# Shaping a nanobody against ribosomal protein eL33

Target, large ribosomal subunit protein eL33: MKGKILSYRRGRRKQNVNQMLIEVENVTSKEDAEKLVGKKLVWETPGGREIKGELIAVHGGKGVLRAKFERNLPGQSITTFVEIEG

Starting nanobody: QVQLVESGGGSVQPGGSLRLSCVVSGYTQSFYFVGWFRQVPGKGLEWVSGIDIDDGETYYADSVKGRFTISQDNAKNTVYLQMNSLKPEDTAMYYCAALLYDERLKRWEYYWGKGTQVTVSS

The two are predicted to dock like this:
Amino acid sequence: MKGKILSYRRGRRKQNVNQMLIEVENVTSKEDAEKLVGKKLVWETPGGREIKGELIAVHGGKGVLRAKFERNLPGQSITTFVEIEG
Amino acid sequence: QVQLVESGGGSVQPGGSLRLSCVVSGYTQSFYFVGWFRQVPGKGLEWVSGIDIDDGETYYADSVKGRFTISQDNAKNTVYLQMNSLKPEDTAMYYCAALLYDERLKRWEYYWGKGTQVTVSS
């Protein structure tokens, strides 16, 4: 399934800004979003390399999740899509 | 209904400073994230900086860290980009964009301004 990268989300530590807010297609409620916590996701760079991450928490009540990636994503990732394991 | 208006662009010599403003109007809920993007003609859009309106956290592209500062004035629904130590490669059309939840579409959308030109030349 696909998710859209919405924005940065800082973790509790200023040194690491590797969290992103993800809007998952067809997920609009907190209850449905909670079912996705723990799933792996991948963002593909323009060069075809992959940056891996994990959905770690629900954000708000409208189906948005926080994802933590293995490294900071570039700002160009905002508005692009990630692949989420089914 | 959501409108973003940039201002503060202009011409400046290398090493100079400019302060861009982005006024966001036409919404009833706080927006979640505001970003600045720039584009040189014939090139793709480059993300420059962003601010999370709720907690005030700021983010910068590596190319502008230490030179640019993004800030907000919630009383005026305005986001600023203070650009210091400007270089010729900073010449571009600068756009602000706000991430907002669209109740009709049931999804988060970016809303864009028309842009303001920044020119840095000797």
């Amino acid at each position: 399934m696909k998710g859209k990268i919405l924005s940065y989300r800082r973790g509790r530590r200023k040194q690491n800004v590797n969290q992103m807010l993800i809007e998952v297609e067809n997920v609009t409620s907190k209850e449905d979003a909670e079912k996705l916590v723990g799933k792996k996701l991948v963002w593909e760079t323009p060069g075809g390399r992959e940056i891996k991450g994990e959905l770690i928490a629900v954000h708000g009540g409208k189906g948005v999740l926080r994802a933590k990636f293995e490294r900071n994503l570039p700002g160009q990732s905002i508005t692009t899509f990630v692949e989420i394991e089914g | 209904q959501v409108q973003l208006v940039e201002s503060g662009g202009g011409s400046v010599q290398p090493g100079g400073s400019l302060r861009l403003s982005c006024v966001v109007s036409g919404y009833t809920q706080s927006f979640y994230f505001v970003g600045w993007f720039r584009q040189v003609p014939g090139k793709g859009l480059e993300w420059v900086s962003g601010i999370d309106i709720d907690d005030g956290e700021t983010y910068y592209a590596d190319s502008v860290k230490g030179r640019f500062t993004i800030s907000q004035d919630n009383a005026k629904n305005t986001v600023y980009l203070q650009m210091n130590s400007l270089k010729p490669e900073d010449t571009a059309m600068y756009y602000c964009a706000a991430l907002l939840y669209d109740e009709r579409l049931k999804r988060w959308e970016y809303y864009w301004g028309k842009g303001t030109q920044v020119t840095v030349s000797s």

The site spans the target's strand residues K4, L6, S7, Y8, L21, E23 and T79, with nearby loops contributing basic R9, R10 and K62 and hydrophobic V64 and I78. Numbering runs sequentially along each chain rather than by an antibody scheme.

All structures and binding changes here are computed, not measured in the lab. Each step makes one or more swaps in the parent, the best binder so far.

## CDR3 and CDR1 along the target's strands

Problem 1: What happens to binding when the binder carries Y110I?

Solution: Binding probably deteriorates, so the parent stays. In CDR3, Y110 hydrogen-bonds to the target's L6 backbone and rests against its I78 and T79. Isoleucine is hydrophobic but cannot supply that bond, a plausible cause, though the variant's placement is too uncertain to tell.

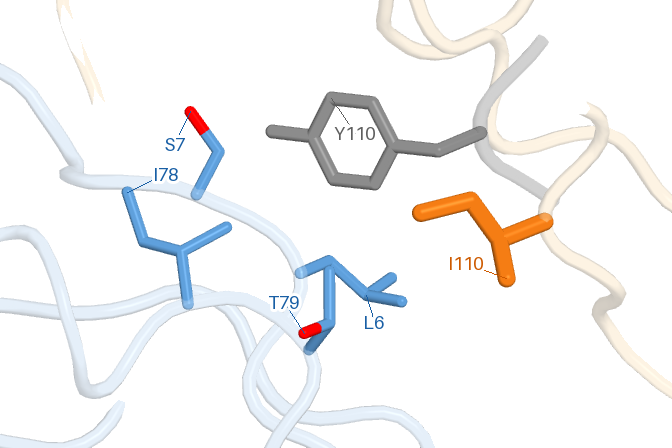
Y110I, with the old side chain gray, the new one orange, and target L6, S7, I78 and T79 blue. In every panel, a dashed line is a polar contact in that particular model; the text goes by what most predictions agree on, which may be fewer bonds.

Problem 2: Y32S/W108Y would impair recognition of the target. True?

Solution: Not true; predicted recognition improves, and this becomes the parent. In CDR1, serine gives up Y32's contacts with target L21 and H59. In CDR3, Y108 keeps tryptophan's packing against target L6, E23 and V64, and its backbone still bonds to K4 and E23. The smaller ring seems sufficient, but neither swap can be credited alone.

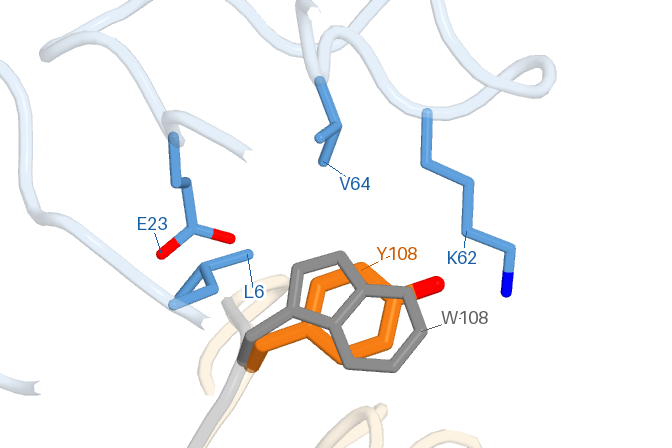
W108Y beside target L6, E23, K62 and V64.

## The basic loops and neighboring strands

Problem 3: Does D55G/Y101L raise, lower or preserve binding?

Solution: It lowers predicted binding, and both swaps are dropped. Glycine removes the salt bridge from CDR2's D55 to target R9, while L101 in CDR3 still meets target K62. The binder's R107 gains hydrogen bonds to the target backbone at V24 and V27. Losing the charge pair may outweigh these, though Y101L could also contribute.

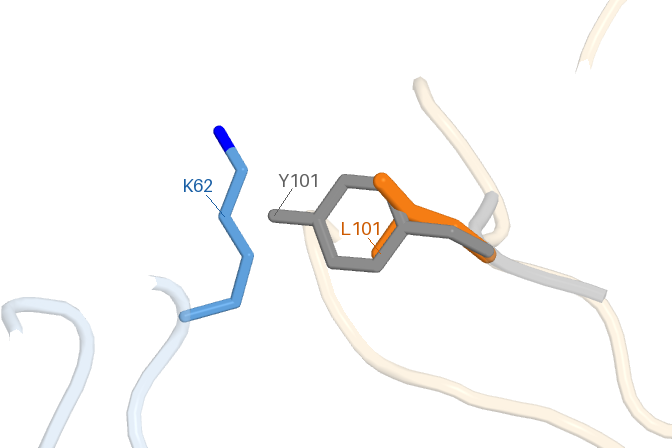
Y101L beside target K62.

Problem 4: Does the F33Y/D55E variant bind less well than the parent?

Solution: Yes, it is predicted to bind less well and is set aside. Either ring at CDR1 position 33 lies against target S7. E55 keeps its charge but only grazes target R9 and R10, losing the salt bridge. Side-chain length may therefore matter, although the added hydroxyl at 33 could share the blame.

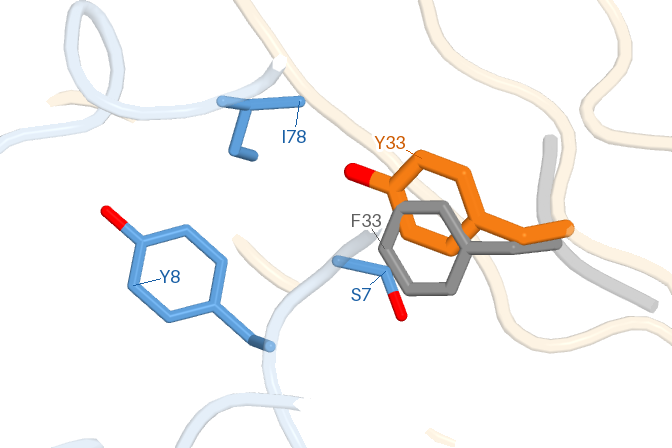
F33Y near target S7, Y8 and I78.

Problem 5: What is the verdict on Y110Q: tighter, looser or the same?

Solution: Much looser, by prediction, so Y110 stays. The variant has no reliable modelled position. Glutamine can hydrogen-bond, but probably cannot replace a broad ring against target I78 and T79.

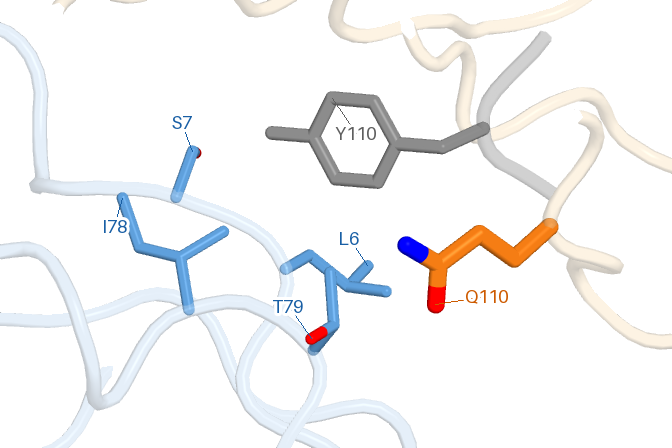
Y110Q with target L6, S7, I78 and T79.

Problem 6: Can I order Y59F without worrying about losing binding?

Solution: Yes, binding is expected to hold steady, though without a gain the parent stays. This CDR2 swap loses the hydrogen bond to the target's R10 backbone and contact with its V17, but the ring sits against target Y8, R9 and R10. Packing appears to matter more here than the hydroxyl.

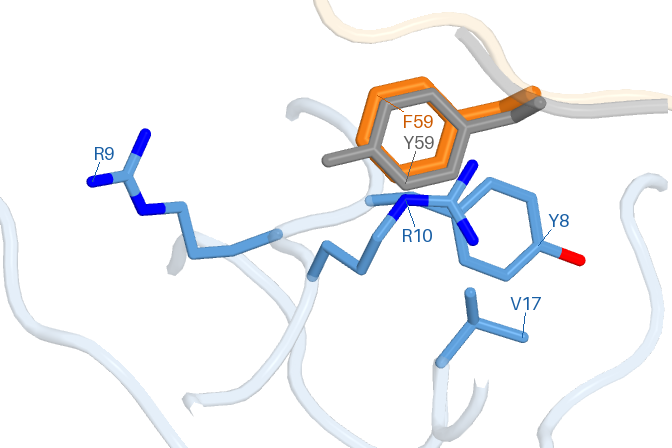
Y59F among target Y8, R9, R10 and V17.

Problem 7: What happens to binding with F33Y/R107K?

Solution: It probably deteriorates, and the parent is kept. Y33 still meets target S7. In CDR3, R107 packs and forms a salt bridge with target E23, which the shorter lysine hardly reaches. F33Y has now appeared in two losing pairs, but neither isolates its effect.

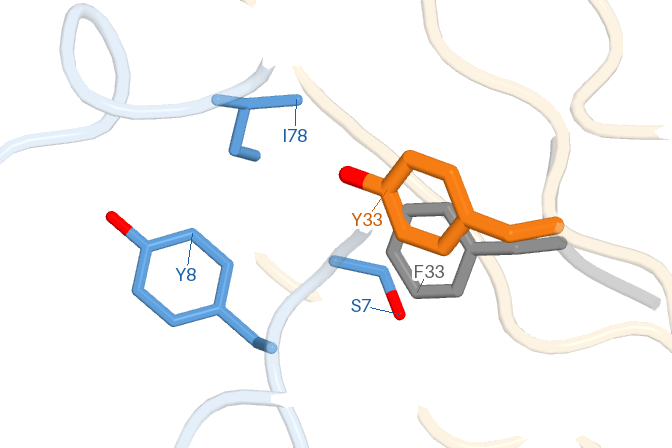
F33Y alongside target S7, Y8 and I78.

Problem 8: L99Q/Y110N would impair recognition. True?

Solution: True, predicted recognition suffers badly, and the pair is discarded. In the parent's CDR3, L99 covers target L6, while Y110 bonds to that residue's backbone and covers target I78 and T79. Polar amides probably suit this largely hydrophobic patch poorly, but the variant cannot be placed reliably, nor the two effects separated.

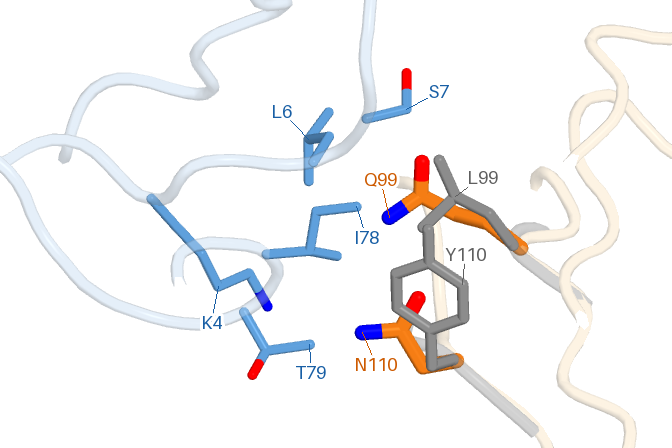
L99Q/Y110N laid onto the parent's pose, with target K4, L6, S7, I78 and T79.

Problem 9: Does D52Y raise, lower or preserve binding?

Solution: It raises predicted binding and is carried forward. D52 in CDR2 only brushes target R9. Tyrosine lies against that arginine and hydrogen-bonds to the target's S7 and Y8 backbone, suggesting that it fills unused space. Elsewhere, binder framework residue F37 gains contact with target I78, while binder E57 and Y59 lose packing against target R10 and V17, respectively.

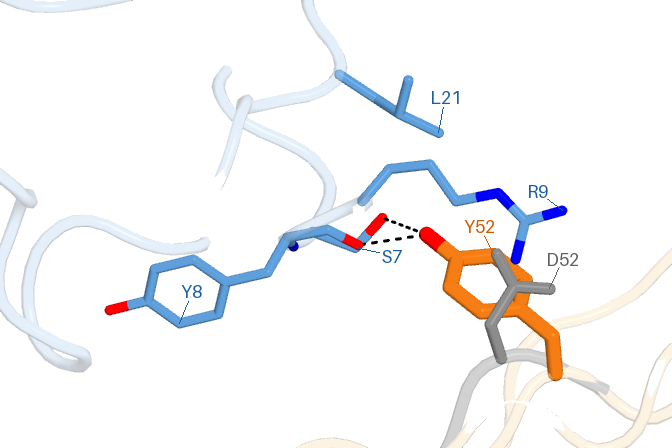
D52Y with target S7, Y8, R9 and L21.

## CDR1 and CDR3 in and around the site

Problem 10: Does the F31I variant bind less well than the parent?

Solution: No, it is predicted to bind about as well, and the parent stays. Neither side chain at this CDR1 position keeps a consistent contact with the target, which probably explains the tolerance.

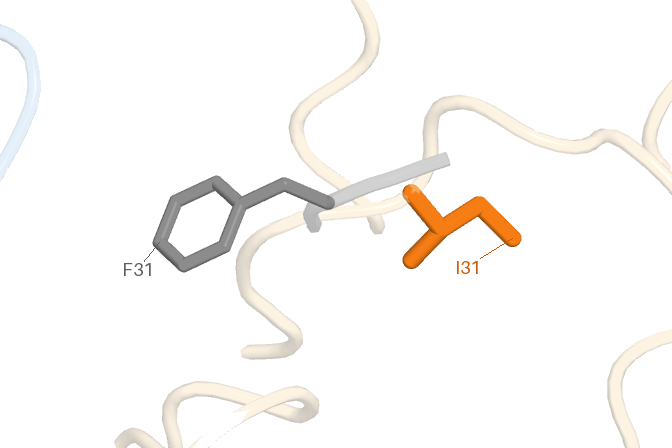
F31I, with the parent laid onto the new pose and no target residue close enough to draw.

Problem 11: What is the verdict on R107P: tighter, looser or the same?

Solution: Far looser in the prediction, so R107 remains. In this parent the arginine only skims target E23, too little contact to explain the loss. Proline restricts the backbone and may distort CDR3 beside the binder's Y108, but the variant yields no dependable arrangement to confirm this.

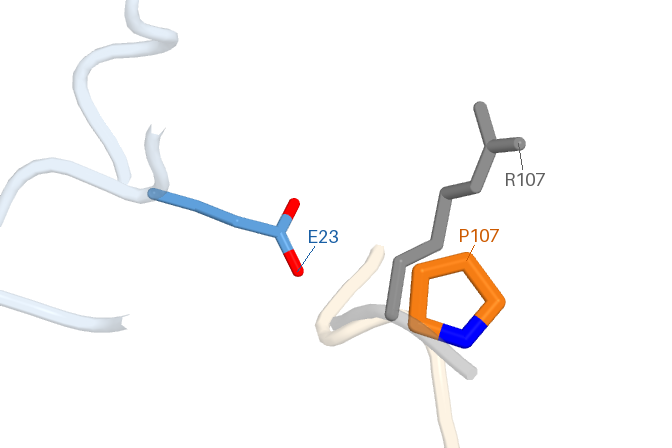
R107P near target E23.

Problem 12: Can I order K106R without worrying about losing binding?

Solution: Yes, predicted binding holds steady, though the swap is not adopted. Both side chains are long and positive, and from this CDR3 position both make only glancing contact with target T28.

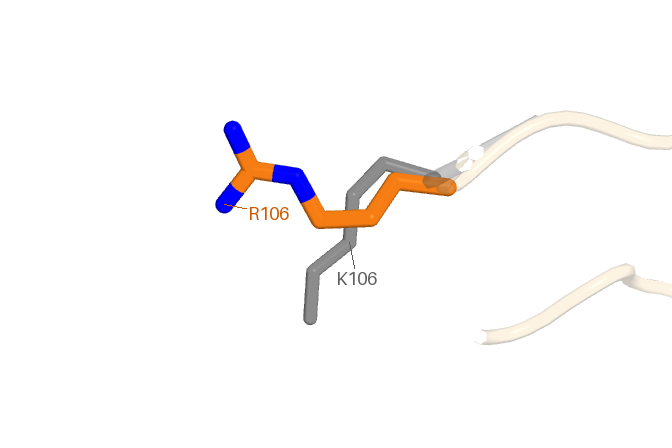
K106R, with no target residue near enough to show.

Problem 13: What happens to binding when the binder carries F33L?

Solution: Binding probably improves, making this the parent. Phenylalanine rests against target S7, whereas leucine scarcely reaches it, so the contacts do not explain the gain. A smaller side chain might let neighboring residues settle better.

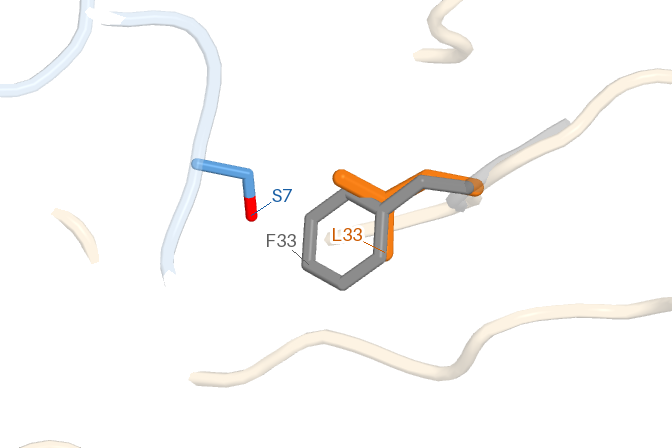
F33L beside target S7.

Problem 14: Y110R would impair recognition. True?

Solution: True, predicted recognition falls sharply, and the parent is unchanged. No trustworthy binding geometry emerges. Flexible, charged arginine, like the earlier replacements, presumably cannot combine tyrosine's bond to the target's L6 backbone with its fit against I78 and T79.

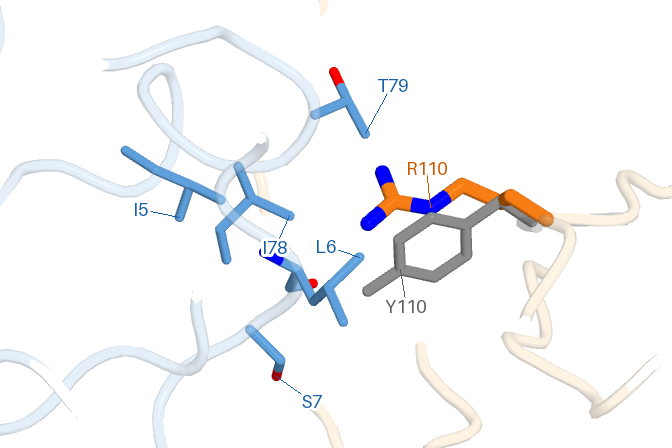
Y110R laid onto the parent's pose, with target I5, L6, S7, I78 and T79.

## CDR2 beside the target's R9 and R10

Problem 15: Does T58I/Y59F raise, lower or preserve binding?

Solution: It preserves predicted binding, and the parent stays. Both binder positions lose hydrogen bonds with target R10. F59 keeps the packing against target Y8, R9 and R10 and adds N18, while binder E57 regains packing against R10. These contacts may offset the lost bonds.

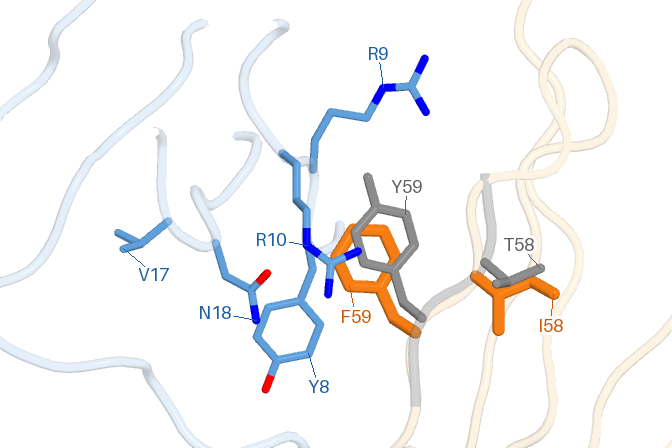
T58I/Y59F with target Y8, R9, R10, V17 and N18.

Problem 16: Does the Y52M variant bind less well than the parent?

Solution: Yes, far less well by prediction, so Y52 is kept. Tyrosine bonds to the target's Y8 backbone and lies against its R9 and L21. Methionine makes no lasting contact, and binder D55 also loses its salt bridge to R9. The rigid ring may both anchor CDR2 and help position that arginine.

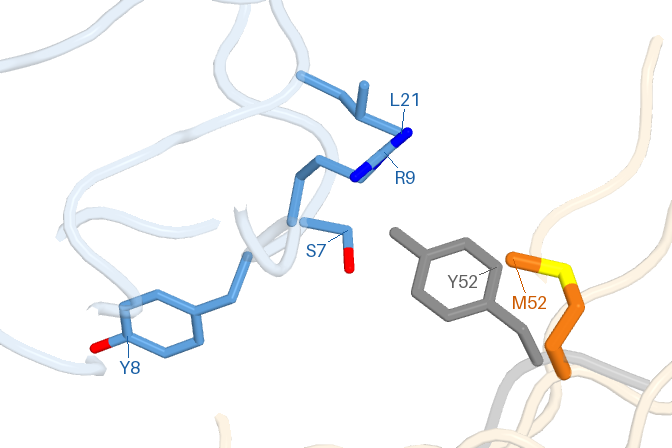
Y52M near target S7, Y8, R9 and L21.

## The whole interface

The best design comes from step 13 and carries Y32S/F33L/D52Y/W108Y. Its predicted binding is far better than the starting design's, with moderate confidence in the modelled interface.

Final nanobody: QVQLVESGGGSVQPGGSLRLSCVVSGYTQSFSLVGWFRQVPGKGLEWVSGIYIDDGETYYADSVKGRFTISQDNAKNTVYLQMNSLKPEDTAMYYCAALLYDERLKRYEYYWGKGTQVTVSS

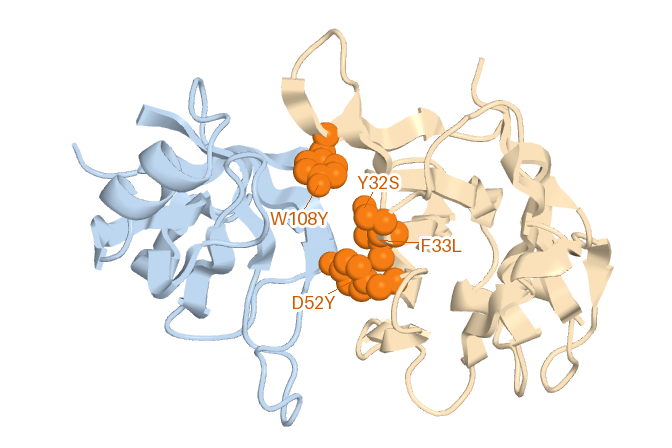
The final complex, with the target pale blue, the binder pale orange and changed side chains as orange spheres.

In CDR3, the predictions favor tyrosine at 110, reaching the target's L6 backbone while covering its I78 and T79. Hydrophobic L99 and aromatic Y108 also cover target L6, Y101 meets target K62, and framework F37 and W47 add packing against target I78.

In CDR2, they favor tyrosine at 52 and an aromatic ring at 59, where the hydroxyl seems optional. Acidic residues complement the target's basic loop, with binder D55 pairing with R9 and binder E57 with R10 and K14. In CDR1, leucine is preferred to phenylalanine at 33.

Peripheral binder positions 31 and 106 tolerate the swaps tried. The predictions argue against replacing Y110, putting methionine at 52 or introducing proline at 107. Changes to D55 or L99, and tyrosine at 33, also deserve caution, though that evidence comes only from paired swaps.